# A helical minibinder against a Bacillales group-specific protein

A lone tryptophan sits in a loop of the target, a group-specific protein from Bacillales. It shares the site with leucines and isoleucines, several acidic side chains and stretches of loop backbone. The starting design is a 63-residue minibinder that meets this surface with two helices.

Target sequence: MYDPTIFENLKVAIENTVYDLDNIDQLIEVSGRKDLMDMAVMSRMLELSFHLKNQTQVEATIHLDAAIEDLAAEILEEEDQQIGCVLRVSFQLMVKDPDIKCMMINELLKDIWQPELAISQKVACHYPCEEGQAYENTVTILFPRKINEDQMEQLPEFIEHILISLERLNDLD

Starting binder sequence: HMTKKEKGEERMKKLREYLYKIGKEYGIDPKSMEGKKLTVILKMIQEAKYRVKKLEEEKNEKN

Computed backbone of the complex, before any changes:
């Protein structure tokens, strides 16, 4: 009997590590969790949001996604190393001078994360965008390959990089 | 020249050294952070930042 478990095993590993950092280490505060199945496209999604305890200027979110084609390939027991979940991490923060701050953020994260990871930033304001207004910046780091249970042992180090990113981003001012 | 593993270890060493520098700015002896897990070092920095914040608040209240 088949049971497609890659998403569930990764979700449990991520949640266990993050909730221990909150409940046991008291280093972070979990601020949001979404665990969804989209029945229209038959996909699964986990979003887990947190920040460093008492430092709410920067919010991190771990995104784990499984699409129907990967879930189906798992059920059919296809042996393809491309079967897995898409992993992303995003950071949400306000920036007043995005031309300067976004460049600093990009360089900072390149020092922390492996160079092959794609970093993008989406900057937004509420119209009208007045001089001196803070902009909402969403920074996304995308892993270029799908992950599966073979990367399970690497999740604690992945989360440590998020923690260091939070520390450095909170110190940006 | 350097392998992927060696580059990863060098990056982690630089990240640790960055944390030691930040901790020193908040009054933490760098030797007390050596050999600790990253989460422990981050917690030490977090507590030191809180201590400095409280001292600054007390100074401002007296003025």
């Amino acid at each position: 009997m088949y049971d497609p478990t890659i998403f569930e095993n990764l979700k449990v590993a991520i949640e266990n590590t993050v909730y221990d950092l909150d409940n046991i280490d008291q280093l972070i505060e979990v601020s949001g969790r979404k665990d969804l199945m989209d029945m229209a496209v038959m996909s699964r999604m986990l979003e887990l949001s947190f920040h460093l305890k008492n430092q709410t200027q920067v919010e991190a979110t771990i995104h784990l996604d499984a699409a129907i084609e990967d879930l189906a390939a798992e059920i059919l027991e296809e042996e393809d190393q491309q079967i897995g979940c898409v992993l992303r991490v995003s950071f949400q923060l306000m920036v007043k001078d995005p031309d300067i701050k976004c460049m600093m953020i990009n360089e900072l994260l390149k020092d922390i994360w492996q160079p092959e990871l794609a970093i993008s930033q989406k900057v937004a304001c509420h119209y009208p965008c007045e001089e001196g207004q803070a902009y909402e910046n969403t920074v996304t780091i995308l892993f270029p390959r799908k992950i599966n249970e073979d990367q399970m042992e690497q999740l604690p180090e992945f989360i440590e990089h998020i923690l260091i990113s939070l520390e450095r981003l909170n110190d940006l001012d | 020249h350097m392998t992927k593993k060696e580059k990863g270890e060098e990056r982690m060493k630089k990240l640790r050294e960055y944390l030691y520098k930040i901790g020193k700015e908040y009054g933490i002896d760098p030797k007390s952070m050596e050999g600790k897990k990253l989460t422990v070092i981050l917690k030490m920095i977090q507590e030191a930042k809180y201590r400095v914040k409280k001292l600054e608040e007390e100074k401002n209240e007296k003025n």

Nothing here is measured in a lab: the structures are predicted, and every effect is judged by computation. Each round makes one substitution in the reference, meaning the best design so far, and is compared with it.

## Loop backbone and the target's C-terminal helix

Round 1 makes K43E in binder helix 2, and the modelled interface deteriorates sharply. In the reference, K43 hydrogen-bonds to the backbone of target Q26 and lies against target L27. With glutamate, the binder has no reliable placement. Glutamate cannot donate a hydrogen bond to a backbone carbonyl, and its negative charge may also be unwelcome near target D25.

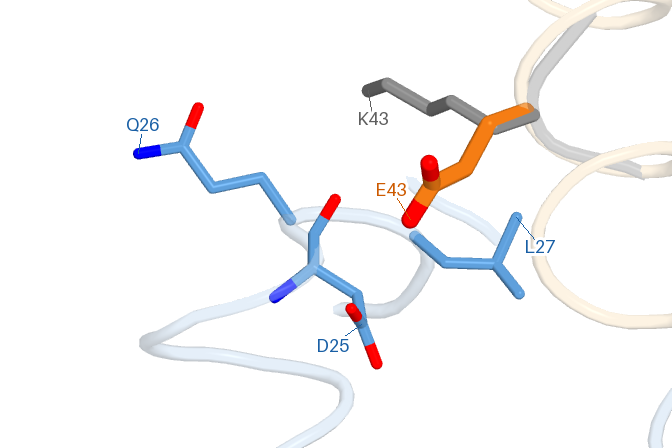
K43E overlaid on the reference pose, with the old side chain in gray, the new one in orange and target D25, Q26 and L27 in blue. These views use one predicted model apiece and draw its polar contacts as dashes; the description keeps to bonds found in a majority of the models.

Y18W, in binder helix 1, is the substitution of round 2, and it brings a large deterioration. The tyrosine rests against target R168, whereas the tryptophan variant cannot be positioned with confidence. Either ring can in principle stack on an arginine, so the difficulty may be the larger indole or the missing hydroxyl.

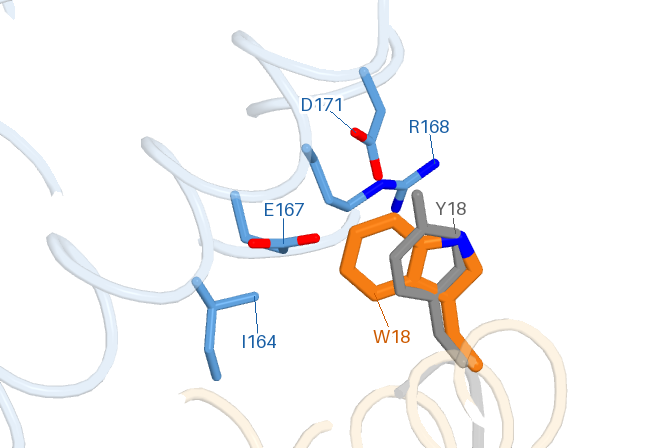
Y18W overlaid on the reference pose, beside target I164, E167, R168 and D171.

With K49H in round 3, the modelled interface deteriorates severely. K49, on binder helix 2, forms salt bridges with target E167 and D171, and no dependable complex emerges once it is replaced. Histidine is shorter and mostly uncharged at neutral pH, which probably makes it a poor partner for these carboxylates.

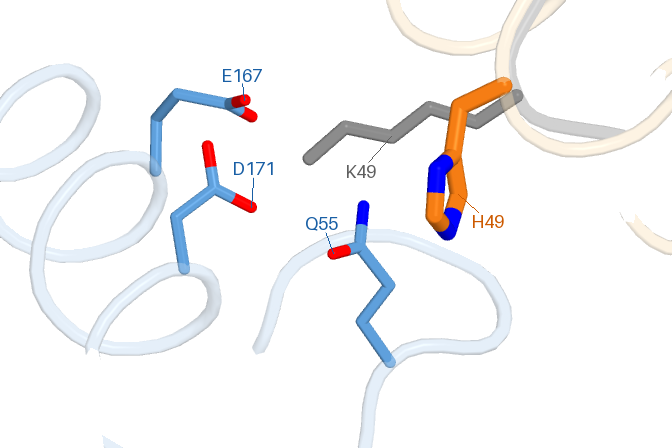
K49H overlaid on the reference pose, near target Q55, E167 and D171.

Round 4 tries K43M, and the deterioration is large. Methionine could plausibly imitate the lysine's contact with target L27, but it has no donor for the backbone of target Q26. The binder's position becomes uncertain, suggesting that a long nonpolar chain is not enough here.

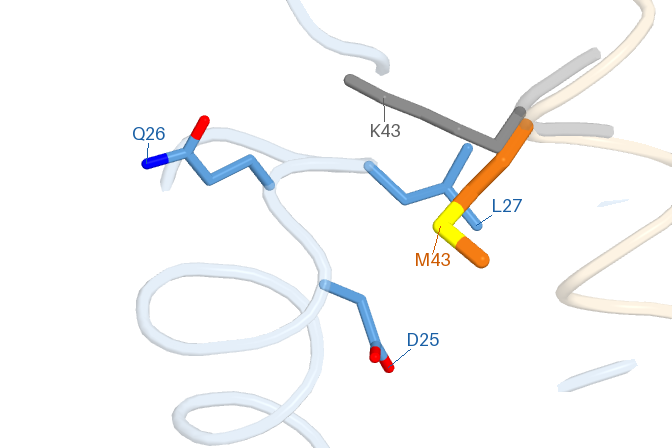
K43M with target D25, Q26 and L27.

## The nonpolar patch and its rim

In round 5, L38Y makes the modelled interface deteriorate. L38, on binder helix 2, sits against target E160 and I164, while the tyrosine variant has no well-defined placement. A rigid ring with a polar tip may fit this helical surface less well than leucine does.

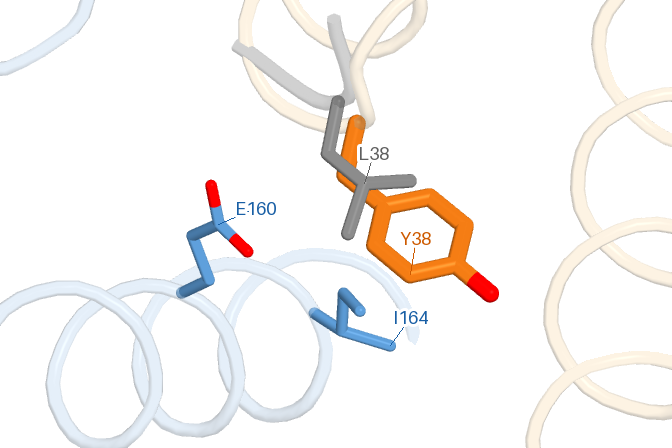
L38Y with target E160 and I164.

L42Y follows in round 6, with a steep deterioration. The binder's leucine nestles among target L27, L163 and E167, where a loop meets the C-terminal helix. The tyrosine variant yields no trustworthy arrangement, possibly because the ring crowds this space or buries its hydroxyl without a partner.

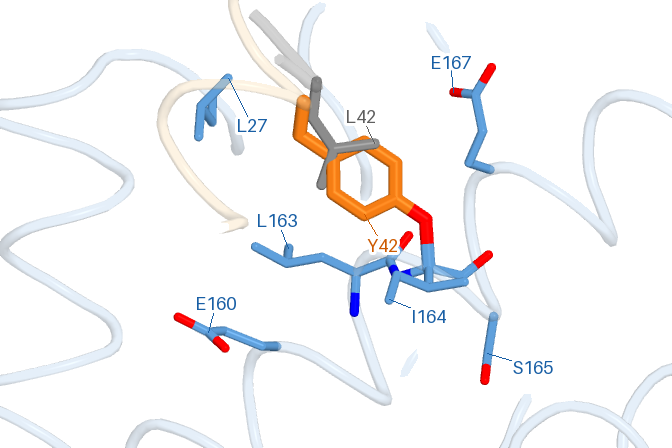
L42Y among target L27, E160, L163, I164 and E167.

Round 7 introduces Q46K, and the modelled interface deteriorates markedly. Q46, one turn further along binder helix 2, hydrogen-bonds to the backbone of target L27. With lysine there, the docking is unresolved. An amide can both donate and accept hydrogen bonds, whereas lysine only donates, reaches further and may be repelled by target K53.

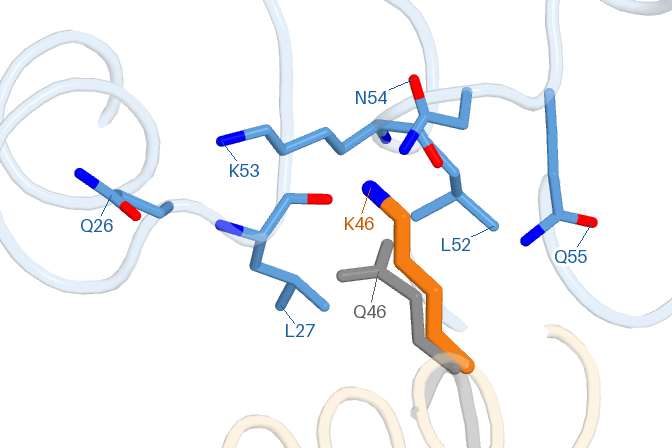
Q46K overlaid on the reference pose, near target Q26, L27, K53 and Q55.

For K49Y, in round 8, the result is a large deterioration. Tyrosine cannot reproduce the lysine's salt bridges to target E167 and D171, and the variant is not placed reliably. As with histidine, loss of the positive charge is the likely cause.

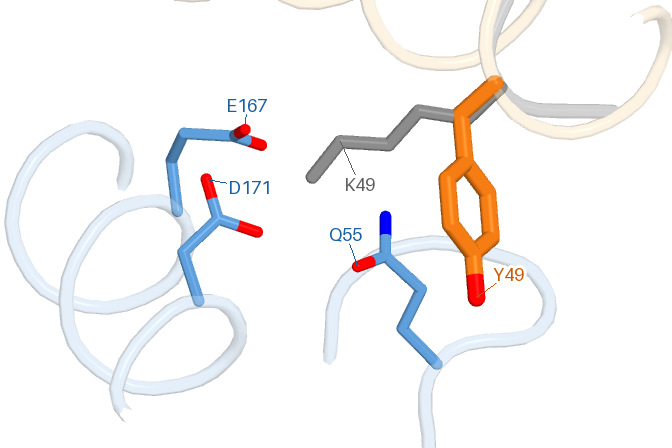
K49Y overlaid on the reference pose, near target Q55, E167 and D171.

## Around target W113 and L27

Round 9 puts R11Y into binder helix 1, and the modelled interface deteriorates strongly. R11 lies against target W113, the loop tryptophan, but the tyrosine variant is too uncertain for its contacts to be read. Arginine offers an indole a flexible chain and a flat, positive end group, a combination that a neutral ring apparently does not replace.

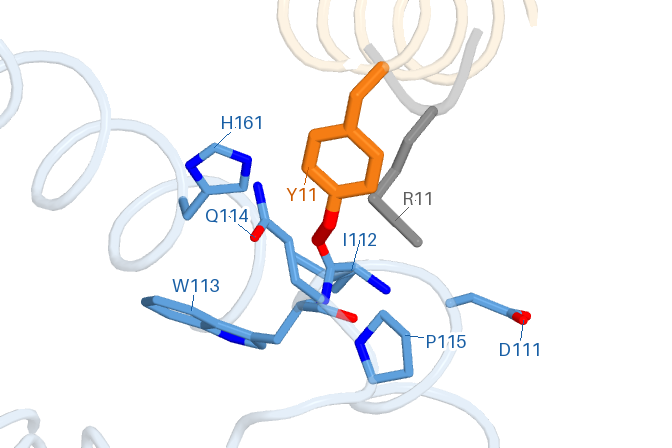
R11Y beside target D111, I112, W113, Q114, P115 and H161.

A sharp deterioration follows K43N in round 10. The lysine's contacts with target Q26 and L27 give way to a poorly defined complex. Asparagine can donate a hydrogen bond, but it is neutral and probably too short to reach the same backbone.

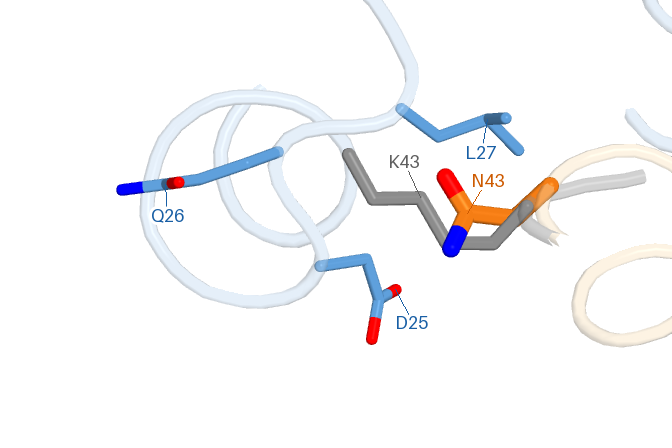
K43N overlaid on the reference pose, beside target D25, Q26 and L27.

Round 11 tests K43Q, and the modelled interface deteriorates, though less than with glutamate, methionine or asparagine. Glutamine combines a donor group with more reach than asparagine, which may make it a closer stand-in for lysine at the backbone of target Q26. This reading is tentative, since the variant also lacks a reliable placement.

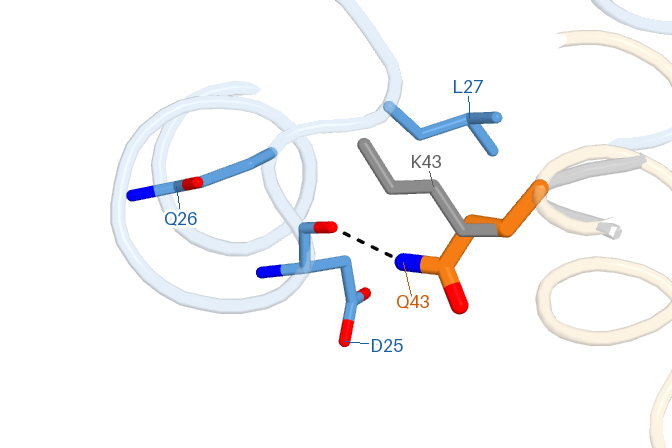
K43Q with target D25, Q26 and L27.

L42F, in round 12, causes a severe deterioration. The leucine's fit against target L27, L163 and E167 is replaced by no convincing arrangement. Phenylalanine has no hydroxyl yet fares as poorly as tyrosine, so the size or shape of the ring is the more likely problem in both.

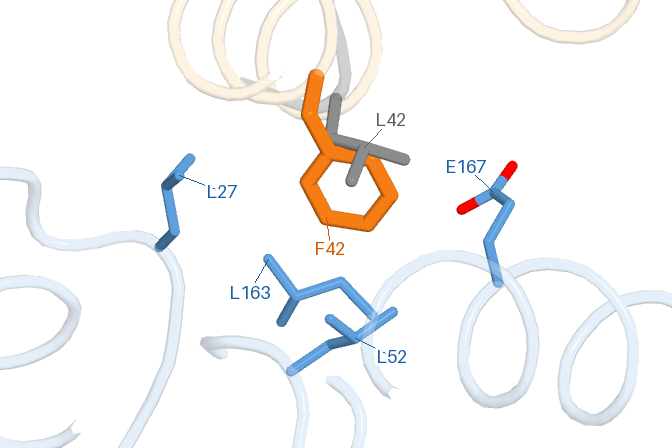
L42F among target L27, L52, L163 and E167.

## Beside the acidic residues E167 and D171 of the target

Round 13 makes I22K in binder helix 1, and the modelled interface improves greatly. The isoleucine only grazes target E167 and D171, while the lysine forms a salt bridge with D171. Elsewhere, binder R11 gains contact with target D111, and binder K43 settles against target Q26. The likely benefit is that a nonpolar side chain beside an acidic patch now carries a complementary charge. I22K is carried forward as the new reference.

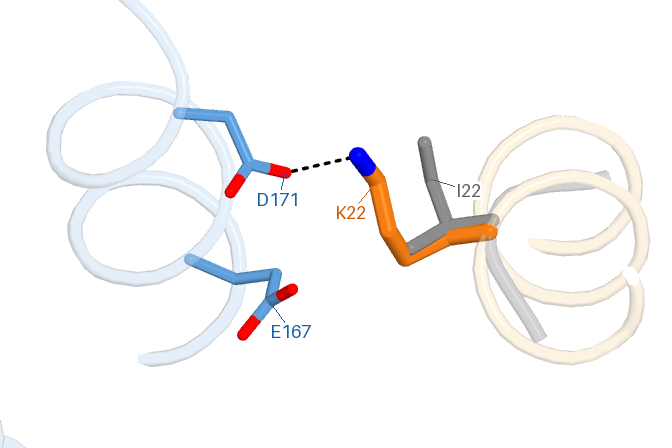
I22K with target E167 and D171.

With I45V, on binder helix 2, round 14 sees the modelled interface deteriorate. Both isoleucine and valine merely brush target E167, so the local contacts do not explain the result. Binder L19 and L38 gain contact with target I164, but binder Q46 trades its hydrogen bond to the backbone of target L27 for one to target Q55. That exchange may be the cost, and the reference keeps I45.

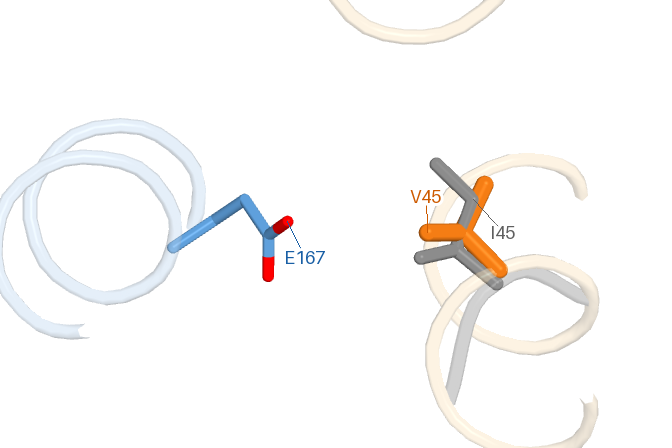
I45V beside target E167.

## Along binder helix 2

Round 15 applies K43M to the I22K reference, and the deterioration is large. Here K43 hydrogen-bonds to the backbone of target Q26 and presses against target Q26 and L27. Methionine again leaves the binder without a settled position. The salt bridge from binder K22 evidently does not make this lysine dispensable.

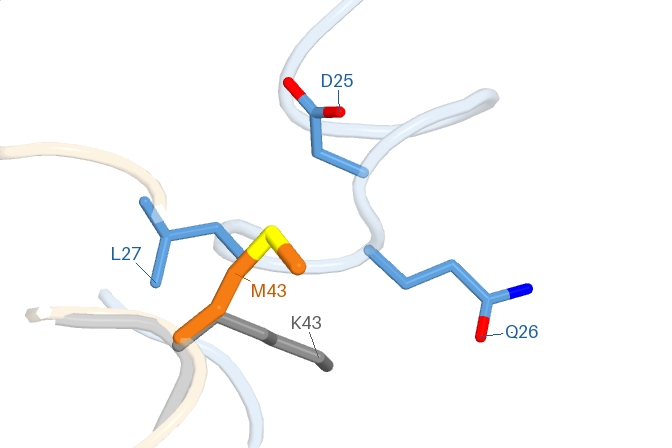
K43M with target D25, Q26 and L27.

The substitution in round 16 is L38P, and the modelled interface deteriorates. Leucine touches target E160 in this reference, and so does proline, while binder K43 gains a hydrogen bond to the backbone of target D25. These contacts do not account for the decline. Proline's smaller nonpolar surface or its constraint on the helix backbone may matter, and L38 stays.

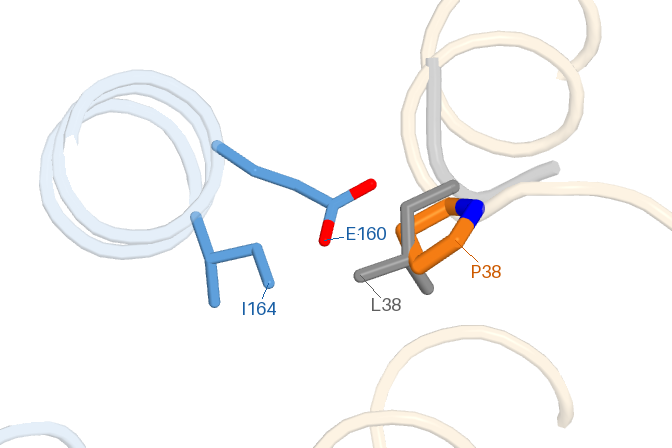
L38P with target E160 and I164.

## From target I164 to D171

Round 17 brings L15Q to binder helix 1, and the modelled interface improves. The leucine lies against target I112 and I164. Glutamine keeps those contacts and adds hydrogen bonds to the backbone of target D111 and to target R168. It seems to suit a spot where nonpolar side chains are bordered by polar groups, with its methylenes covering the former and its amide reaching the latter.

Other contacts shift too: binder M12 and L38 gain contact with target I164, and binder R11 moves off target D111 and I112 to touch Q114. L15Q joins I22K in the reference.

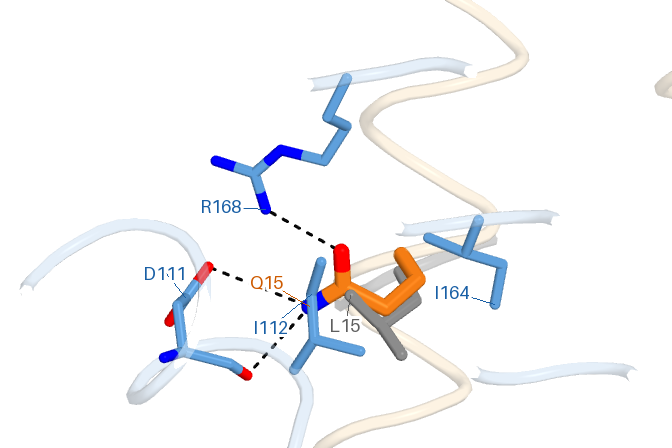
L15Q among target D111, I112, I164 and R168.

In round 18, K49T makes the modelled interface deteriorate steeply. The reference lysine still pairs with target E167 and D171, whereas the threonine variant cannot be docked with any certainty. Threonine is short and neutral, and binder K22 apparently cannot cover the acidic patch alone. The reference is unchanged.

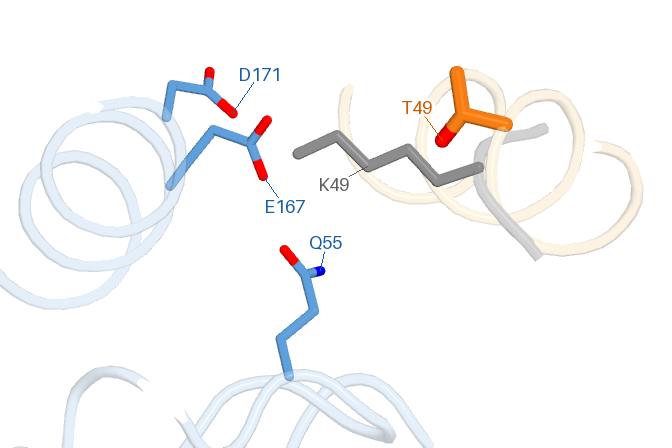
K49T overlaid on the reference pose, near target Q55, E167 and D171.

## The whole interface

The best design is L15Q+I22K. Its modelled interface is greatly improved over that of the starting design, and it is predicted with confidence.

Final binder sequence: HMTKKEKGEERMKKQREYLYKKGKEYGIDPKSMEGKKLTVILKMIQEAKYRVKKLEEEKNEKN

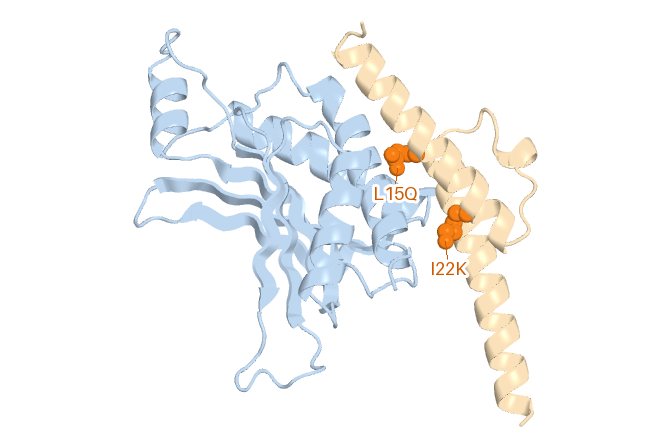
The whole final complex, with the target in pale blue, the binder in pale orange and the side chains changed by L15Q+I22K as orange spheres.

The predictions favor long, positive side chains facing the acidic end of the target's C-terminal helix. Binder K49 pairs with target E167 and D171, and binder K22, the source of the largest improvement, also pairs with D171. Histidine, tyrosine and threonine are all strongly disfavored at binder position 49.

At the target's exposed backbone, they favor hydrogen-bonding side chains of suitable reach: binder K43 for target Q26, binder Q46 for target L27, and binder Q15 for target D111. Q15 also bonds to target R168 while covering target I112 and I164. Lysine outperforms every acidic or neutral replacement tried at binder position 43, but it is strongly disfavored at 46, so added positive charge appears to help only where the target complements it.

On the nonpolar patch, the predictions favor keeping the binder's aliphatic residues: L42 against target L27 and L163, and L38 against target E160 and I164. Binder M12, on target H161 and I164, and binder T39, on target L21 and L27, extend this surface, although neither position is varied here. At the rim, binder R11 is preferred against target W113. Binder Y18 is preferred against target R168, and in the final design it also hydrogen-bonds to target D171.

The changes to avoid in the binder include new or larger aromatic rings at positions 11, 18, 38, 42 and 49, proline at 38, and shortening I45 to valine. Overall, the computed results favor preserving the leucine fit on helix 2 and giving the charged and polar groups around it well-placed partners.